Biochemist: The target is an ECF-subfamily RNA polymerase sigma-70 factor from Chitinophaga: MNQLRTSKIEKNWHLLAGGDREGLYECFDLFYDDLFRLGVALYRDVDLVQGCINELFLELWKIRERLKEVQNIQQYVITIFKRLLYKASNGAKVVLFDEAVHMELTQSSYEEMLIALQTDEGLKAKLQVAMKQLSGRQMQLVQMRFYEGRGFKEMAEVTGLTERTIYNTLHNALQVLRKEMD

The starting minibinder is: DEEYIDEAFGYVQQLAELFAALREAREKRDAVAGEGGPEGRKKREELILEIVDLFDQIREVMRALQEALNRHQ

Structure prediction before any mutation:
Amino acid sequence: MNQLRTSKIEKNWHLLAGGDREGLYECFDLFYDDLFRLGVALYRDVDLVQGCINELFLELWKIRERLKEVQNIQQYVITIFKRLLYKASNGAKVVLFDEAVHMELTQSSYEEMLIALQTDEGLKAKLQVAMKQLSGRQMQLVQMRFYEGRGFKEMAEVTGLTERTIYNTLHNALQVLRKEMD
Amino acid sequence: DEEYIDEAFGYVQQLAELFAALREAREKRDAVAGEGGPEGRKKREELILEIVDLFDQIREVMRALQEALNRHQ
């Protein structure tokens, strides 16, 4: 979470709690993208997610006098949002895209949910680490075959290897990837 | 088998393309992050949906790669 963004959330939260409608509007703008992303990651229903965000901020306005005592603003907001999503999803019979991802997100804190929604960096890093374990010859042949689209006969002519050796080298490269990505 | 090798590395190539598309979508989202109002919000929503869909595709292809790598048992 950006330090400047967190400070803006805290400022506008207190304005909202004091009855300032501009504080409400600013909190809406500050939270909207994160809430939308979390909502559509949990339920692939844009109208449902948009409605729940609107309902969330209407609720915050109604209870604004109690918001001064909130310690963790982001967690408080996401807890209400998850409840509204769950309630709306039961009435709409929404189909979950990925049960494992849904379970992880519903059980996580706000900060953990933001990290989980960006877990592709972990998957990217895992693949990159695995690829780095390939020998220079293995990587050369992988690049020739799959990034350059060359046939085994052409690769044999360029490298001086037999086609059998090329096949075995690529097969061994897959075993390296299998081990490193397990 | 040559078919097995081509399948597994095909998934690796798909992942590389998906990660590149994800990087591009994130850059586009960041470029419009300051646009206010309903039109700015709609632009950001469309890019967020693209990003979430790319994550789903990456997870699916990663599972397919792992299954292909483990088929040898």

Structural biologist: Every structure and binding effect we discuss is predicted by computation, not measured.

Biochemist: What happens with the binder substitutions A8Y and R29P?

Structural biologist: A8 rests against target L174, and R29 sits near the like-charged target R37. The mutant comes out behind the start in the prediction, with no reliable placement on the target. Tyrosine may be too bulky, or proline may disrupt the first helix, but neither is tested alone.

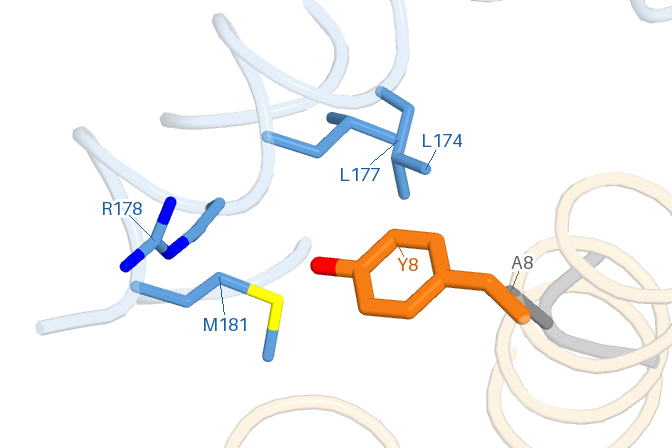
A8Y near target L174, L177, R178 and M181, with the old side chain gray, the new one orange and target residues blue. Only one of the repeated predictions is pictured each time, with dashes for its possible hydrogen bonds; the text goes by what most predictions agree on, which may be fewer bonds.

Biochemist: And E45W, in the second helix?

Structural biologist: E45 hydrogen-bonds to target Y32 and Q50 and lies against Y32 and F36. Tryptophan is predicted to be deleterious, and the binding arrangement becomes uncertain. Its large ring probably cannot reproduce those hydrogen bonds.

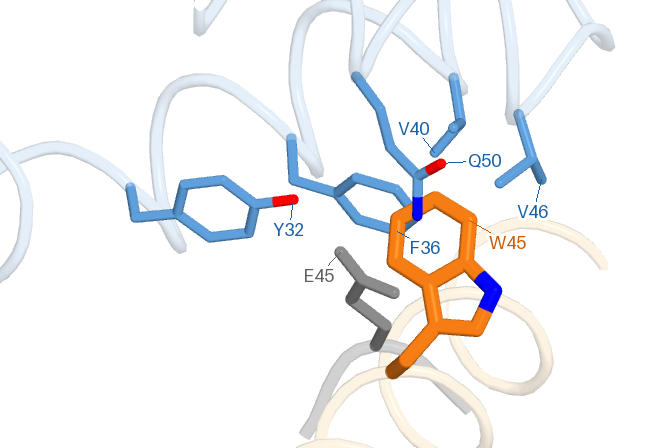
E45W laid onto the earlier pose, beside target Y32, F36 and Q50.

Biochemist: What about F9W with R44Y?

Structural biologist: F9 nestles among target V142, F146, L174 and L177, while binder R44 forms a salt bridge with target D33. This mutant falls behind in the prediction and cannot be placed with confidence. Crowding of the hydrophobic pocket, loss of the charge pair, or both could be responsible.

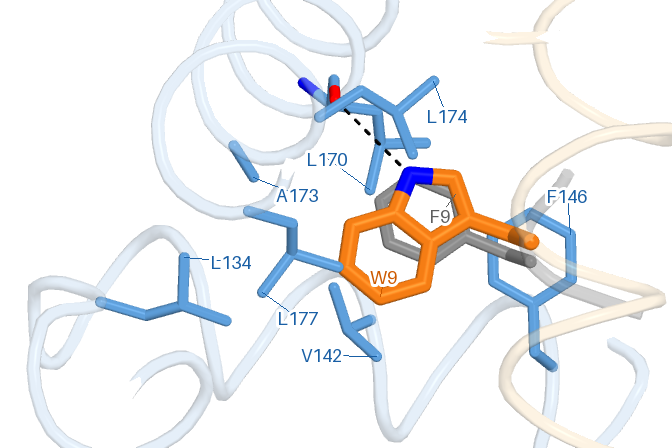
F9W among target V142, F146, L174 and L177.

Biochemist: How does H72Y fare?

Structural biologist: H72, near the binder's C terminus, only grazes target H171 and Q175. The substitution is predicted to be neutral, so the start remains the running best. Tyrosine leans on H171, but this peripheral contact apparently adds little.

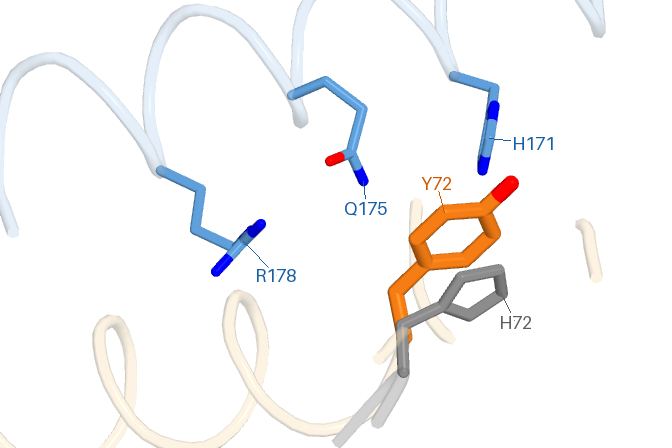
H72Y beside target H171, Q175 and R178.

Biochemist: What do V52Q and F55Q do together?

Structural biologist: Both are in the second helix, where V52 brushes target R37, V40, A41 and R44, and F55 lies against target D120. The mutant comes out far ahead in the prediction and becomes the running best. Q52 hydrogen-bonds to target R44 and the V40 backbone, and Q55 to target D120 and the L117 backbone. The amides plausibly satisfy polar groups that hydrophobic side chains cannot, though the gain belongs to the pair.

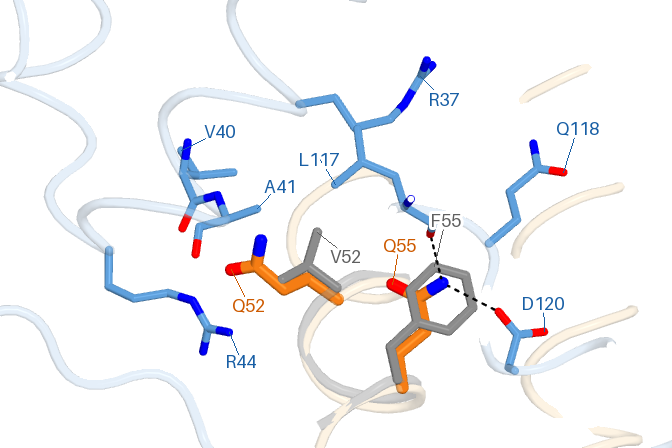
V52Q and F55Q with target V40, R44, L117 and D120.

Biochemist: From there, what about Q52V with E60A?

Structural biologist: Q52 makes those hydrogen bonds, and E60 touches target F97. The prediction is essentially unchanged, and neither substitution is kept. V52 rests on target A41, while A60 has no lasting partner. Either Q52 matters little in this background or E60A offsets its loss.

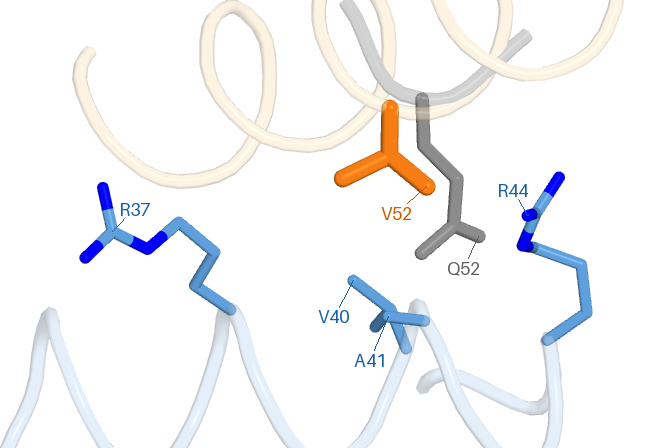
Q52V near target R37, V40, A41 and R44.

Biochemist: And D56L?

Structural biologist: D56 forms a salt bridge with target R44 and touches target F97, both in loops. Leucine is predicted to be beneficial and joins the running best. It keeps the F97 contact, while binder D53 now pairs with target R44, and binder R59 with target D98. A nonpolar side chain probably suits the aromatic ring better, especially with a neighbor taking over the salt bridge.

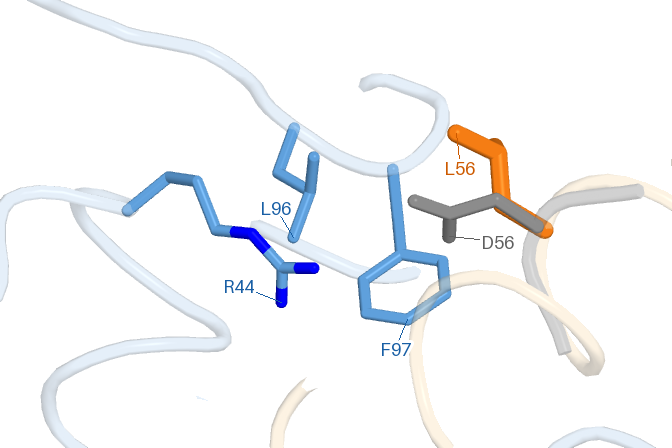
D56L beside target R44, L96 and F97.

Biochemist: What does Q52V do alone in this background?

Structural biologist: Here Q52 touches target A41 and hydrogen-bonds to target R44 and the R37 backbone. Valine comes out far behind in the prediction, so glutamine stays. The binder shifts, putting V52 against target F28 and N54, and binder R41 loses target D29 and Y32. Glutamine's hydrogen bonds may help hold the pose, although the neutral result with E60A suggests that their importance depends on nearby residues.

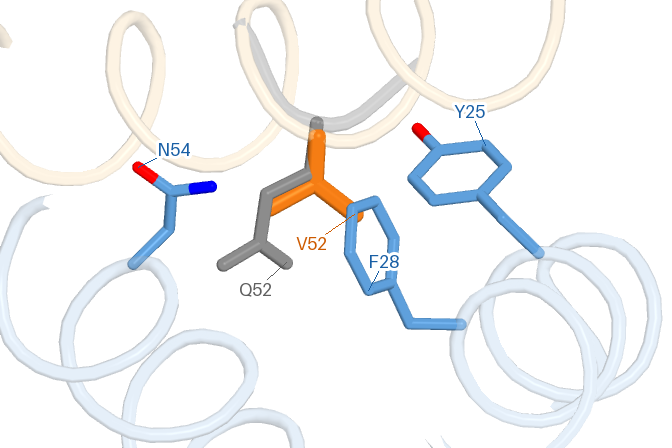
Q52V with the old binder laid onto the new pose, near target Y25, F28 and N54.

Biochemist: How about R23E and R29Y, in the first helix?

Structural biologist: Neither arginine has a consistent target partner in the running best. The pair comes out ahead in the prediction and is carried forward. E23 lightly contacts target K124, Y29 hydrogen-bonds to target D33 and R37, and binder R63 gains a salt bridge with target D98. In the starting design both arginines sit near positive charges, so less repulsion may contribute alongside the new bonds. The two effects cannot be separated.

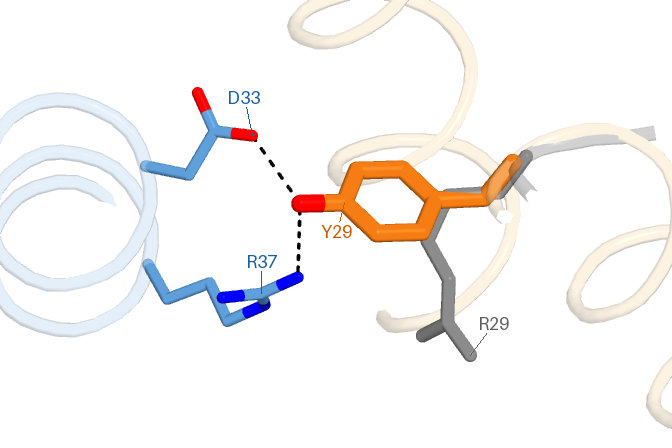
R29Y beside target D33 and R37.

Biochemist: What happens with E45Q and R59Q?

Structural biologist: E45 hydrogen-bonds to target Y32 and Q50. R59 pairs with target D98, lies along F97 and T119, and hydrogen-bonds to the T119 backbone. Together the substitutions are predicted to be deleterious and are dropped. Q45 keeps its hydrogen bonds, but Q59 only skims its neighbors, and binder Q52 and L56 lose target R44 and F97, respectively. Losing arginine's reach and charge seems the likelier cause, though E45Q may contribute.

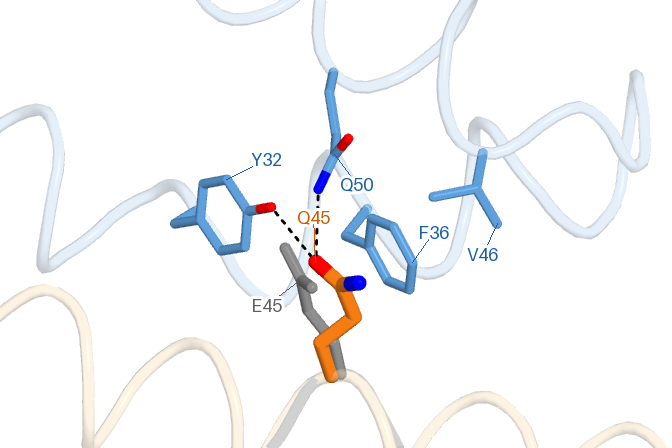
E45Q among target Y32, F36, V46 and Q50.

Biochemist: And E2Q with R41L?

Structural biologist: E2 touches target F152, and R41 lies against target F28 and Y32. The mutant comes out level in the prediction and is not kept. Q2 still meets F152 and L41 still meets Y32, suggesting that neither charge is essential.

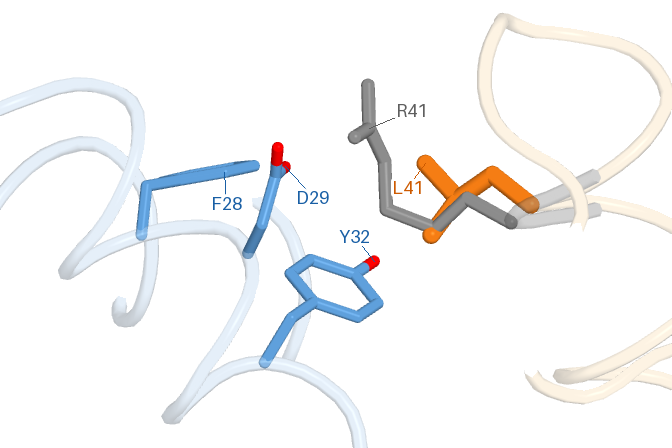
R41L near target F28, D29 and Y32.

Biochemist: What does L49M do?

Structural biologist: L49 sits on a hydrophobic patch of target F36, V40 and V46. Methionine is predicted to be neutral, so leucine stays. M49 retains F36 and V46 and exchanges V40 for target R44, which its backbone also hydrogen-bonds. That looks like an even trade between similar nonpolar side chains.

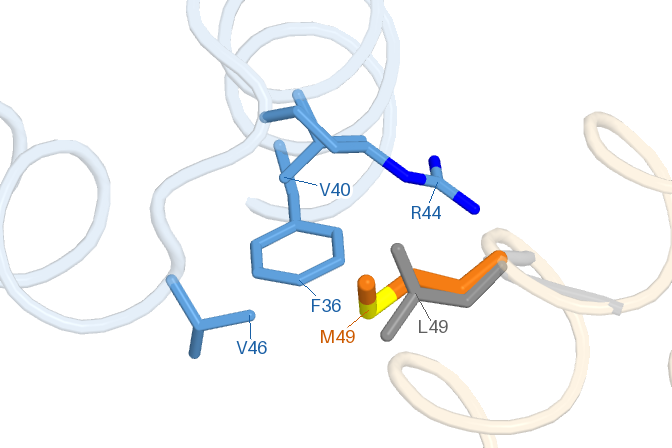
L49M among target F36, V40, R44 and V46.

Biochemist: How do D6E and Q66V fare?

Structural biologist: D6 forms a salt bridge with target R145 and touches F146, while Q66 grazes target K126 and M181. The prediction hardly moves, and the running best stands. E6 preserves aspartate's contacts, so either acid seems to serve, and V66 only brushes M181.

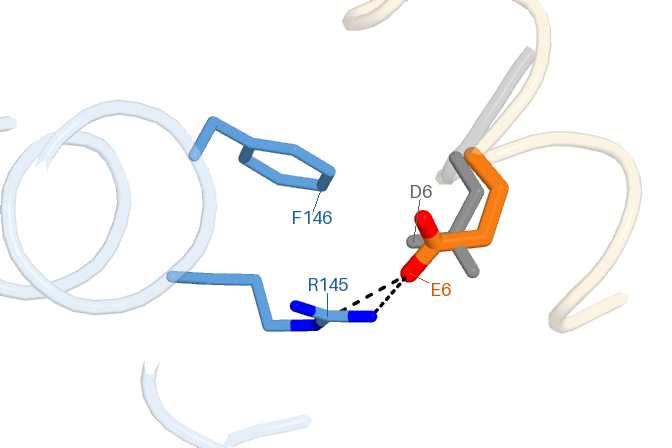
D6E beside target R145 and F146.

Biochemist: And N70Y?

Structural biologist: N70 makes only glancing contact with target R178. The substitution is predicted to be neutral and is left out. Tyrosine finds no stable partner, probably because this position lies at the edge of the interface.

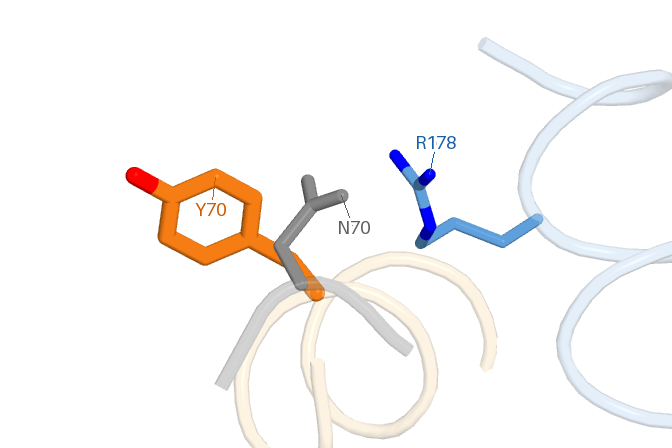
N70Y near target R178.

Biochemist: What about Q52V with H72N?

Structural biologist: Q52 still hydrogen-bonds to target R44 and the R37 backbone, whereas H72 has no persistent contact. This mutant comes out behind the running best in the prediction. V52 lies against target V40, A41 and F97, N72 grazes target Q175, and binder Y29 loses its bond to target R37. Given the result for Q52V alone, the missing amide is the likelier cause.

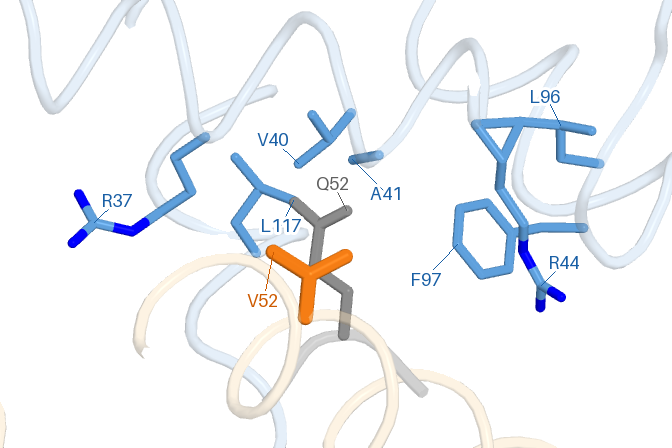
Q52V among target R37, V40, A41, R44 and F97.

Biochemist: Which design is best overall?

Structural biologist: The one carrying R23E, R29Y, V52Q, F55Q and D56L. It comes out far ahead of the start in the prediction, with a confidently modelled interface: DEEYIDEAFGYVQQLAELFAALEEAREKYDAVAGEGGPEGRKKREELILEIQDLQLQIREVMRALQEALNRHQ

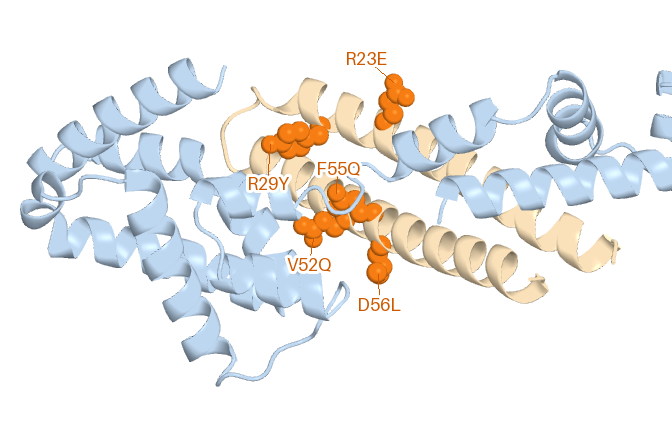
The final complex, with the target pale blue, the binder pale orange and side chains that differ from the start as orange spheres.

Biochemist: So what does this target want from a binder?

Structural biologist: The predictions favor hydrophobic patches with well-matched polar contacts alongside. Binder I5 and F9 cover the surface around target F146 and L174, binder I48 and L49 cover target F36, and leucine at 56 suits target L96 and F97. Of these, I5 and I48 are supported only by their modelled contacts.

On the polar side, they favor glutamines at binder positions 52 and 55, reaching target R44, D120 and nearby backbone, and the combination of glutamate at 23 with tyrosine at 29. They also support keeping an acid at 6 for target R145, and E45 together with R59 for target Y32, Q50 and D98. Binder positions 2, 41, 49, 66 and 70 tolerate the substitutions tried without gaining from them.

The predictions argue against tryptophan at 45 and against valine at 52 once L56 is present. With less certainty, since these come in pairs, they also disfavor larger aromatics at 8 or 9, proline at 29, and giving up the binder's arginine at 44 or 59.